Side-chain replacements in an antibody Fv modelled against protein ninH

The target is protein ninH from a Salmonella phage, with the following sequence, which may be one domain of it: MTHTVKTIPDMLIETYGNQTEVARRLSCHRNTVRRYLYDKEARYHAIVNGVLMIHQGGRGIYDRNQH

The starting antibody Fv, numbered sequentially along each chain, is: VH: EVQLVQSGAEVKKPGASVKVSCKASGYTFTDYDMHWVRQAPGQGLEWIGGIIIFLDTAKYRQKFQGRVTMTADTSTSTVYMELSSLRSEDTAVYYCARDKIDIETGLGLLGFDVWGQGTLVTVSS VL: DVQVTQSPSSLSASVGDRVTITCRSSQSITDDLGIDPLSWYLHKPGKAPQLLIYEASNRASGVPDRFSGSGSGTDFTLTISSLQPEDFATYYCMQYDDEPTTFGQGTKVEIK

The predicted pose of the binder on its target:
């Protein structure tokens, strides 16, 4: 048994930058795809066997601007 | 200091093309998307399209599809927008804008946080 | 396409007044994390637009605290709690929930 691990940047390469298609494949909002667009090292997310998994690595949906 | 500096004003005849440059400094160029927005005289802001620089992949508003090309040169940290088959309706100030995604401090989508100074393109016969 | 409509198109106010501008989207723009991708910009003639508010309610870096954003779903508000002379400008909302990204038609704020 093998497990496929990808990132959202990997799926963007596969879809030629099509954020809406990546969102459709992952059953998530396009803005969720955009939030992880630059998470190339899987620090905050991973895609395991086609399922988007989001790491609880901080206060990701709150404003953290220079407080 | 983060800056976007655009090329100078252009005067073009109908049917010509224009290529506007946007040089970025003060940040890692390939870590952000770049977008283009225009404002025609007496009108509001209109999104033209954007480019994901590290993927070299652009997407355009449908009305511009076939007439616009966005490219990036990572060696000079410069994005270009070329608009062809110019019409008088294309007279506008053209802005580049950085689309910021803050993945390190909150995963926030800031929208267009830094803008270029604008480039006036005038299309007249 | 998602349309956003601002009101009013223009207004006149005095220094010190509380100013309220509304932005309505043609459909809910709340995403799957409960966040509303709506931003507000200030634009003066001859200058670049300036980001004021992102994700409906978050002030951008360096923006004075007299600017605040509120709302969710389809109805959003920019408030300037005490209008200053430098706030004379045109204000735009922008939805970035769906492509194409769209702006409101703008609200011109004039100082009496």
């Amino acid at each position: 048994m093998t497990h496929t691990v990808k990132t959202i940047p990997d799926m963007l390469i596969e879809t030629y930058g099509n954020q809406t298609e990546v969102a459709r494949r992952l059953s998530c909002h396009r803005n969720t795809v955009r939030r992880y667009l630059y998470d190339k090292e899987a620090r905050y997310h991973a895609i395991v066997n086609g399922v988007l998994m989001i790491h609880q690595g901080g206060r990701g949906i709150y404003d953290r601007n220079q407080h | 200091e983060v800056q976007l500096v655009q090329s100078g004003a252009e005067v073009k005849k109908p049917g010509a093309s224009v290529k506007v440059s946007c040089k970025a400094s003060g940040y890692t160029f390939t870590d952000y998307d770049m977008h283009w927005v225009r404002q025609a005289p007496g009108q509001g802001l209109e999104w033209i399209g954007g480019i994901i620089i590290f993927l070299d992949t652009a997407k355009y508003r449908q009305k511009f599809q076939g007439r616009v090309t966005m490219t990036a040169d990572t060696s000079t940290s410069t994005v270009y927008m070329e608009l062809s088959s110019l019409r008088s309706e294309d007279t506008a100030v053209y802005y580049c804008a950085r689309d910021k995604i803050d993945i390190e401090t909150g995963l926030g989508l800031l929208g267009f946080d830094v803008w270029g100074q604008g480039t006036l393109v005038t299309v007249s016969s | 396409d998602v349309q956003v409509t601002q009101s009013p198109s223009s207004l006149s106010a005095s220094v010190g007044d509380r100013v309220t501008i509304t932005c309505r989207s043609s459909q809910s723009i709340t995403d799957d994390l409960g966040i509303d991708p709506l931003s507000w910009y200030l634009h003066k003639p001859g200058k670049a637009p300036q980001l004021l508010i992102y994700e409906a309610s978050n002030r951008a870096s360096g923006v004075p605290d007299r600017f605040s954003g509120s709302g969710s779903g389809t109805d959003f508000t920019l408030t300037i709690s005490s209008l200053q002379p430098e706030d004379f400008a045109t204000y735009y909302c922008m939805q970035y929930d769906d492509e194409p990204t769209t702006f409101g038609q703008g609200t011109k704020v004039e100082i009496k």

All structures and binding outcomes described here are computational predictions, and none has been measured in an experiment.

The first step is light Pro37Ser, at a CDR-L1 proline that rests against target Asn31. The calculation favors the replacement, and this design becomes the reference, the best so far, on which later steps build. The serine hydrogen-bonds to Asn31, and its hydroxyl probably suits that polar amide better than the proline ring does.

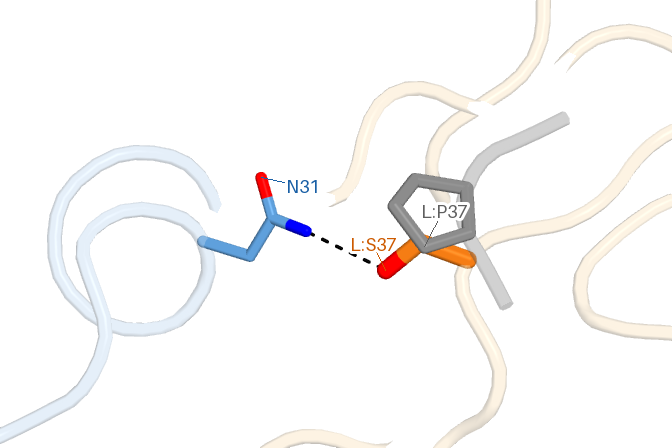
Light Pro37Ser beside target Asn31, with the old side chain in gray, the new one in orange and the target in blue. The close-ups each come from a single predicted structure, whose polar contacts are dashed; a bond that most other predictions lack is treated as absent in the text.

Heavy Gly108Asp/light Tyr96Met alters two residues that hydrogen-bond through their backbones, the CDR-H3 glycine to target Arg35 and the CDR-L3 tyrosine to target Asn31. The pair is disfavored and set aside. Both positions keep their partners, but heavy Asp108 loses part of the bonding to Arg35 and forms no salt bridge. An uncompensated charge may be the cost, although neither replacement is isolated.

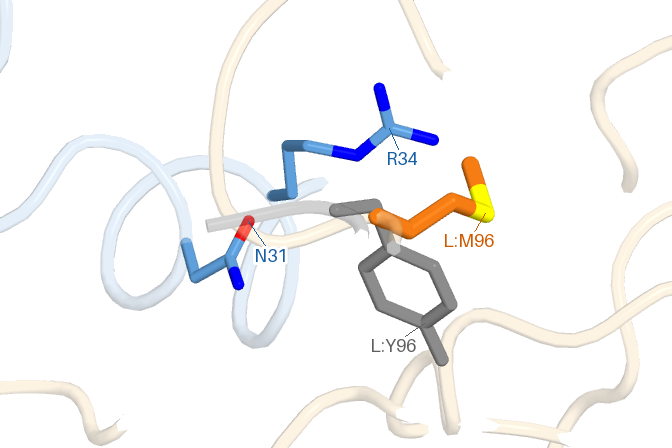
Light Tyr96Met with target Asn31 and Arg34.

Heavy Lys100Phe replaces a CDR-H3 lysine that has no consistent contact with the target. It is probably disfavored, and the reference stands. The phenylalanine finds no partner either, but the binder shifts, and heavy Asp33 loses a hydrogen bond to target Tyr38. Any effect seems indirect, perhaps acting through loop shape.

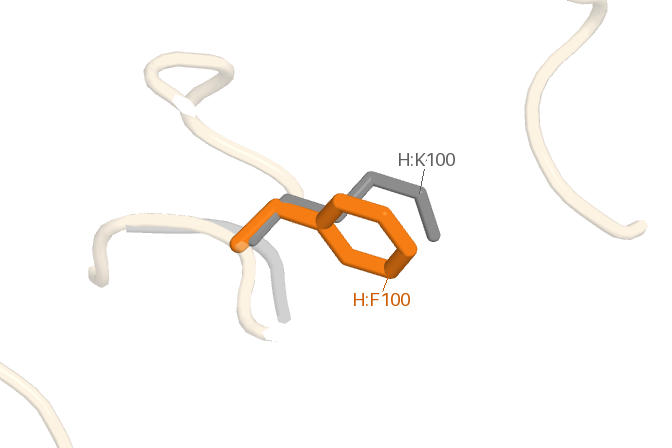
Heavy Lys100Phe, with the old binder overlaid on the new pose and no target residue near enough to draw.

In heavy Tyr32His/Asp99Gly, the original CDR-H1 tyrosine makes a backbone hydrogen bond to target Tyr38, and the CDR-H3 aspartate forms a salt bridge with target Arg34. The calculation is essentially indifferent, so the reference is retained. Both interactions disappear as the pose moves, while heavy Asp102 and Glu104 gain hydrogen bonds to target Tyr62 and Tyr44, respectively, which may offset the losses.

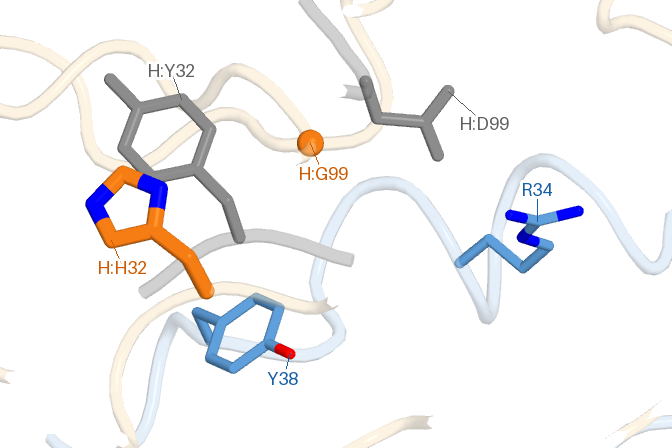
Heavy Tyr32His/Asp99Gly with target Arg34 and Tyr38.

Heavy Leu110Gly/light Tyr96Met removes a CDR-H3 leucine lying against target Asn31 and Arg34, along with the tyrosine whose backbone bonds to Asn31. This combination is favored and becomes the reference. The glycine only grazes Arg34, the methionine backbone bonds to target Arg30, and light Asp31 gains packing and a hydrogen bond with target Asn31. Removing the leucine plausibly lets polar groups settle around that asparagine, though the methionine may also contribute.

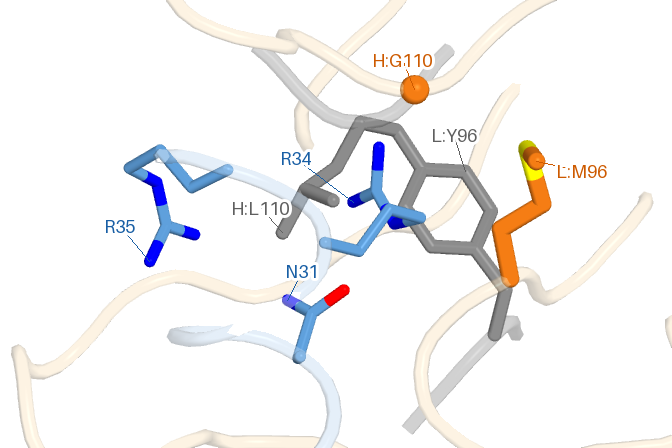
Heavy Leu110Gly/light Tyr96Met with target Asn31, Arg34 and Arg35.

Heavy Asp31Ile/light Met96Asp changes a CDR-H1 aspartate at the fringe of target Tyr38 and the methionine whose backbone now bonds to target Arg30. The calculation strongly disfavors the step, and it is dropped. The isoleucine packs against Tyr38 and light Asp96 forms a salt bridge with target Arg34, but the binder moves, and heavy Asp33 loses its packing and backbone bond to Tyr38. Attractive local contacts apparently fail to repay the disturbance elsewhere.

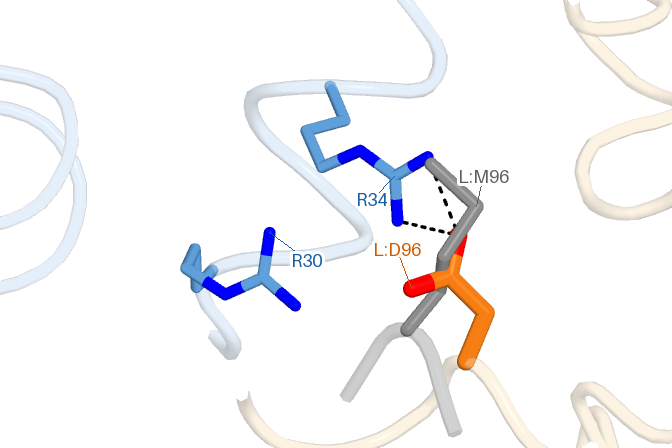
Light Met96Asp with target Arg30 and Arg34.

Heavy Thr30Ile/Asp31Tyr enlarges two CDR-H1 residues that only brush target Tyr38. The result is disfavored, leaving the reference in place. Neither new side chain engages Tyr38 more closely, and the contacts offer no clear explanation for the decline.

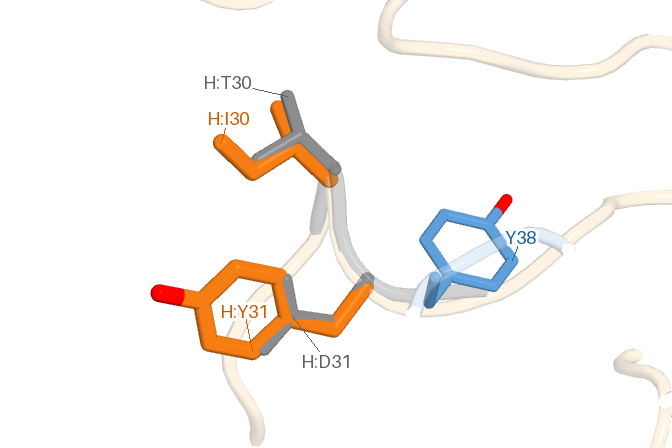
Heavy Thr30Ile/Asp31Tyr with target Tyr38.

The next step is heavy Asp33Arg/light Asp32Tyr. The heavy aspartate packs against and hydrogen-bonds to target Tyr38, while the light one, in CDR-L1, lies against target His29 and bonds to its backbone and to target Thr32. The pair is strongly disfavored and discarded. The binder can no longer be placed with confidence, so no new contacts can be read. Bulky residues probably cannot reproduce the close hydrogen bonding of one or both aspartates.

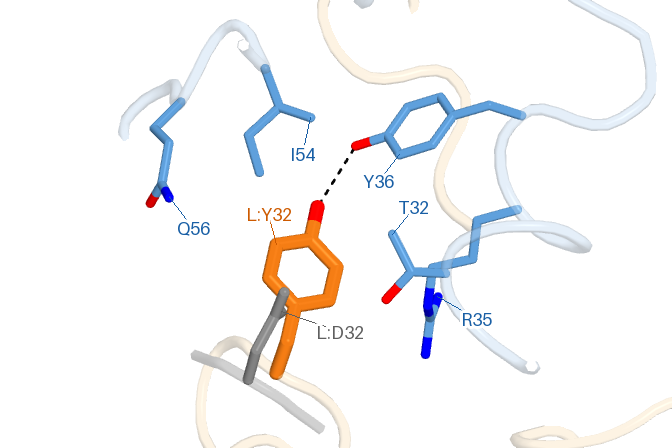
Light Asp32Tyr, with the old binder overlaid on the new pose, near target Thr32, Arg35, Tyr36, Ile54 and Gln56.

Heavy Asp31Trp/light Asp32Ala replaces a marginal neighbor of target Tyr38 and, again, the partner of target His29 and Thr32. The calculation disfavors this by a wide margin, and the reference holds. Once more the pose is unreliable. The loss of light Asp32 in both steps suggests that its hydrogen bonds help locate the binder, although each step also carries a heavy-chain replacement.

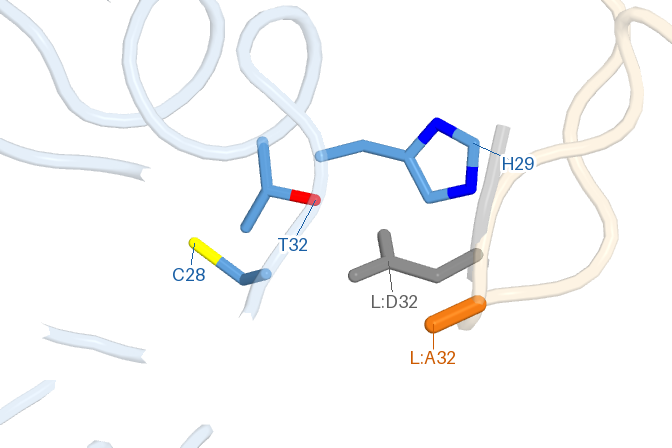
Light Asp32Ala with target Cys28, His29 and Thr32.

In heavy Glu104Asn/light Asp97Gln, the original CDR-H3 glutamate skims target Tyr44 and Arg64, and the CDR-L3 aspartate hydrogen-bonds to target His29 and, through its backbone, to target Arg30. The step is strongly disfavored and is not kept. Heavy Asn104 has no stable partner, light Gln97 bonds to target Asn31 instead, and a shifted pose brings heavy Lys59 near Arg30. The lost bonds and the repulsion between positive charges may both contribute.

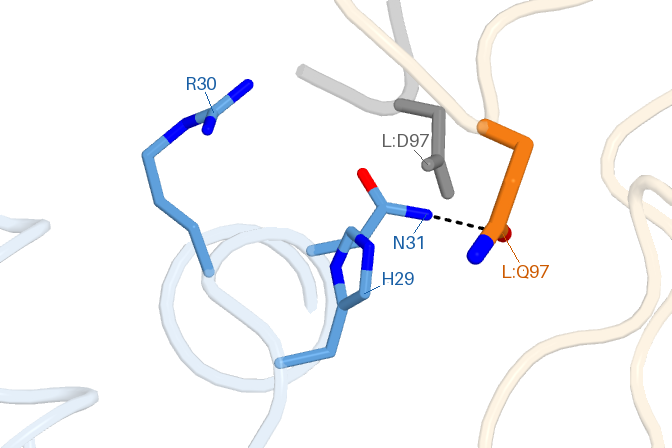
Light Asp97Gln with target His29, Arg30 and Asn31.

Heavy Gly106His/Gly108Asp adds side chains at two CDR-H3 glycines, the first scarcely reaching target Tyr38 and the second bonded backbone to backbone with target Arg35. Favored by the calculation, this design becomes the reference. The histidine packs against Tyr38, as heavy Ile101 now does. The aspartate keeps the backbone bond, lies along target Arg34 and Arg35, and forms a salt bridge with Arg34. That bridge is absent from the earlier Gly108Asp variant, which still has heavy Leu110, so the value of this aspartate probably depends on its neighbors.

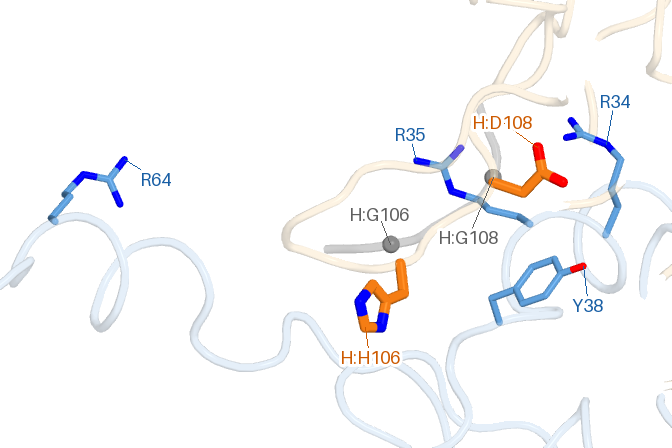
Heavy Gly106His/Gly108Asp with target Arg34, Arg35, Tyr38 and Arg64.

Heavy His106Gln/light Asp31Leu exchanges the histidine on target Tyr38 and a CDR-L1 aspartate that contacts target His29 and Asn31, hydrogen-bonding to the latter. It is strongly disfavored, and both original residues stay. The glutamine makes only glancing contacts, while the leucine touches Asn31 without bonding to it. The likely costs are lost ring packing at one site and lost polar pairing at the other.

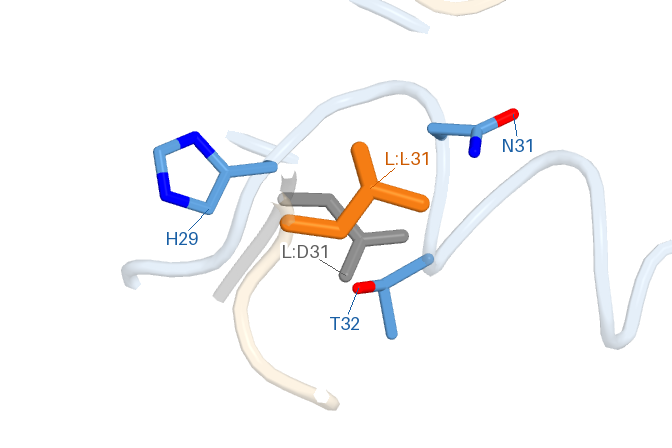
Light Asp31Leu with target His29, Asn31 and Thr32.

Heavy Tyr32His/Ile103Asp revisits the tyrosine whose backbone bonds to target Tyr38 and alters a CDR-H3 isoleucine with no lasting target contact. The calculation slightly favors the pair, which is carried forward as the reference. The histidine preserves the backbone bond and the aspartate gains no partner, so the contacts leave this small advantage unexplained.

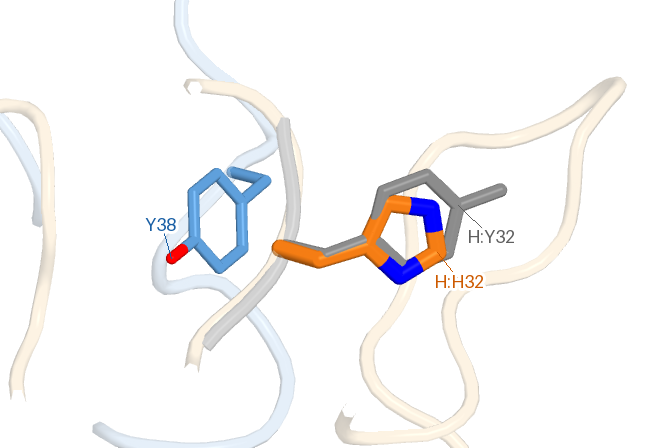
Heavy Tyr32His with target Tyr38.

Heavy Asp33Tyr/Ile52Thr replaces the aspartate that packs against and bonds to target Tyr38, together with a CDR-H2 isoleucine resting on target Leu37. This variant is disfavored and abandoned. The threonine still meets Leu37, but heavy Tyr33 retains only the backbone bond, and heavy His106 loses its packing on Tyr38. A short hydrogen-bond acceptor seems to fit heavy position 33 better than a large side chain.

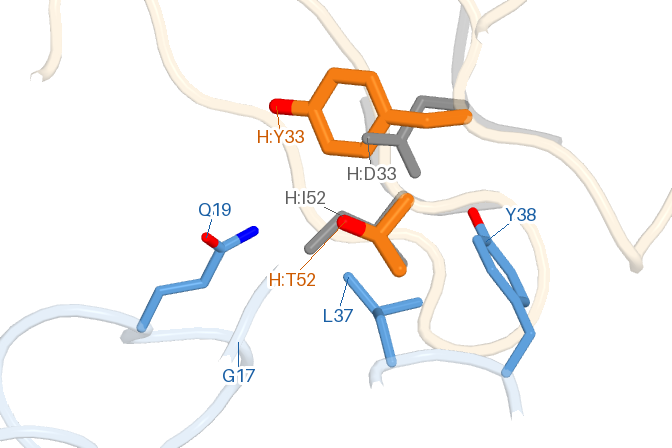
Heavy Asp33Tyr/Ile52Thr with target Gly17, Gln19, Leu37 and Tyr38.

Heavy Phe54Met/Asp108Gln changes a CDR-H2 ring in contact with target Leu37, Tyr38 and Lys40, and the aspartate paired with target Arg34. It is neither clearly favored nor disfavored, and the reference is unchanged. The methionine keeps Tyr38 and Lys40, the glutamine bonds to the Arg34 backbone, and heavy Asp99 takes over the salt bridge. This suggests that Arg34 can accept its countercharge from more than one position.

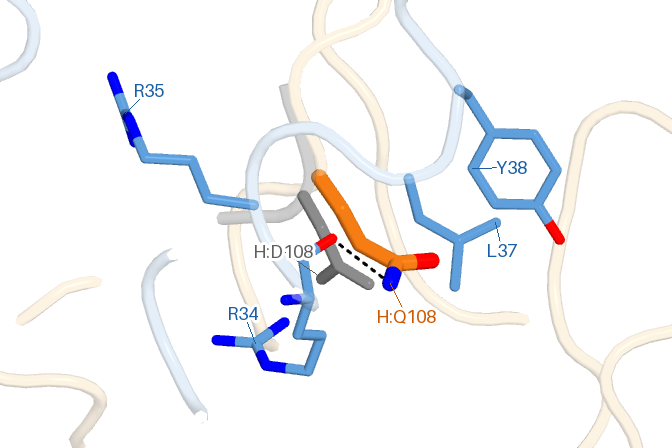
Heavy Asp108Gln with target Arg34, Arg35, Leu37 and Tyr38.

Heavy His32Trp/Leu55Tyr places larger aromatic residues at the histidine whose backbone bonds to target Tyr38 and at a CDR-H2 leucine lying on target Leu12 and Ile13. The calculation disfavors the step, and it is not retained. The tyrosine bonds to the backbone of target Leu37 but leaves Ile13, and the tryptophan hardly meets Tyr38. Heavy Ile52 and Phe54 also lose Leu37, so the added bulk may disrupt a close hydrophobic fit.

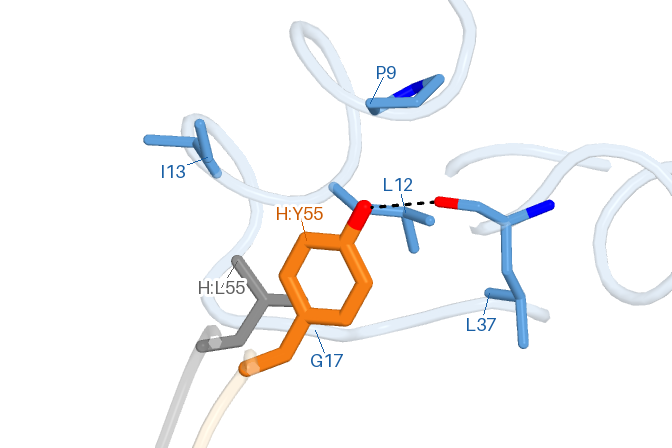
Heavy Leu55Tyr with target Pro9, Leu12, Ile13, Gly17 and Leu37.

Heavy Gly110Met/light Asp31Asn alters the glycine bordering target Arg34 and the aspartate that engages target His29 and Asn31. The pair is disfavored, and the reference remains. The new asparagine preserves the aspartate's contacts, and the methionine packs against target Asn31, Arg34 and Arg35, while light Ser37 loses a hydrogen bond to Arg34. Bulk at heavy position 110 may crowd this polar site, as inferred for leucine, though the lost negative charge could also matter.

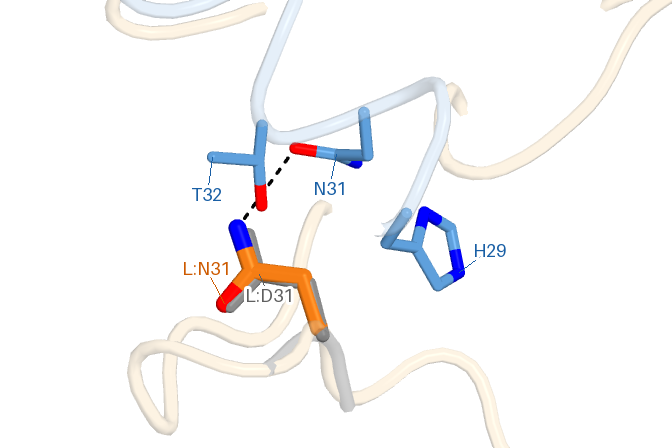
Light Asp31Asn with target His29, Asn31 and Thr32.

Heavy Thr57Ile replaces a CDR-H2 threonine in faint contact with target Tyr16 and Gly17. The calculation rates it about level with the reference, and it is not adopted. The isoleucine packs against both residues, but heavy Leu55 loses target Leu12 and heavy His106 loses target Tyr38, so gains and losses appear to cancel.

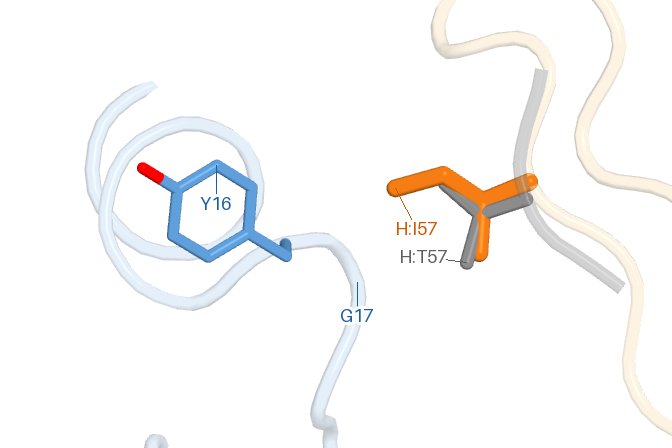
Heavy Thr57Ile with target Tyr16 and Gly17.

The best design overall carries heavy Tyr32His/Ile103Asp/Gly106His/Gly108Asp/Leu110Gly and light Pro37Ser/Tyr96Met. The calculation strongly favors it over the starting design, and its interface is predicted with moderate confidence. Its sequence is: VH: EVQLVQSGAEVKKPGASVKVSCKASGYTFTDHDMHWVRQAPGQGLEWIGGIIIFLDTAKYRQKFQGRVTMTADTSTSTVYMELSSLRSEDTAVYYCARDKIDDETHLDLGGFDVWGQGTLVTVSS VL: DVQVTQSPSSLSASVGDRVTITCRSSQSITDDLGIDSLSWYLHKPGKAPQLLIYEASNRASGVPDRFSGSGSGTDFTLTISSLQPEDFATYYCMQMDDEPTTFGQGTKVEIK

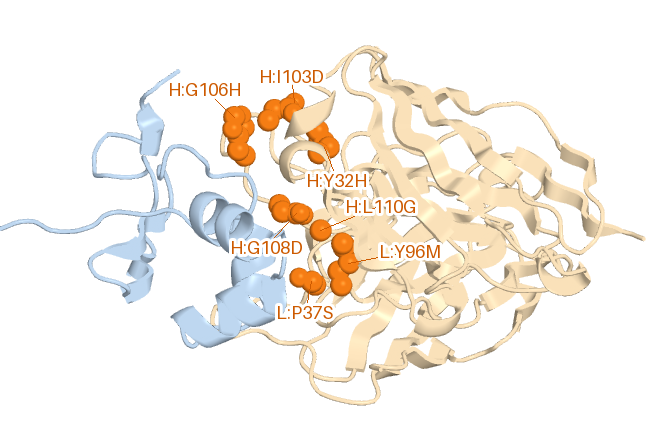
The whole final complex, with the target in pale blue, the binder in pale orange and side chains that differ from the start as orange spheres.

Against the basic, polar stretch of the target from His29 to Arg35, the predictions favor mainly short hydrogen-bonding or acidic side chains. Light Ser37, the only improvement isolated by a single replacement, bonds to target Asn31 and Arg34. Light Asp31, Asp32 and Asp97 engage target residues from His29 to Thr32, while heavy Asp108 and light Glu55 pair with target Arg34 and Arg35, respectively. Glycine at heavy position 110 appears to leave room for this network.

Around target Tyr38, the predictions favor aspartate at heavy position 33, a backbone hydrogen bond from heavy position 32, and packing from heavy Ile101 and His106. The adjoining hydrophobic surface of target Leu12, Ile13 and Leu37 is matched by nonpolar heavy Ile52, Phe54 and Leu55, and heavy Leu107 covers target Tyr36 and Tyr44.

The predictions argue against removing the aspartates at light positions 31, 32 and 97, and against enlarging heavy positions 30 to 33, 55 or 110, although this evidence comes from paired replacements. New contacts tend to improve predicted binding when they preserve the existing arrangement around target Asn31, Arg34 and Tyr38, and none of the steps noted as shifting the pose is favored.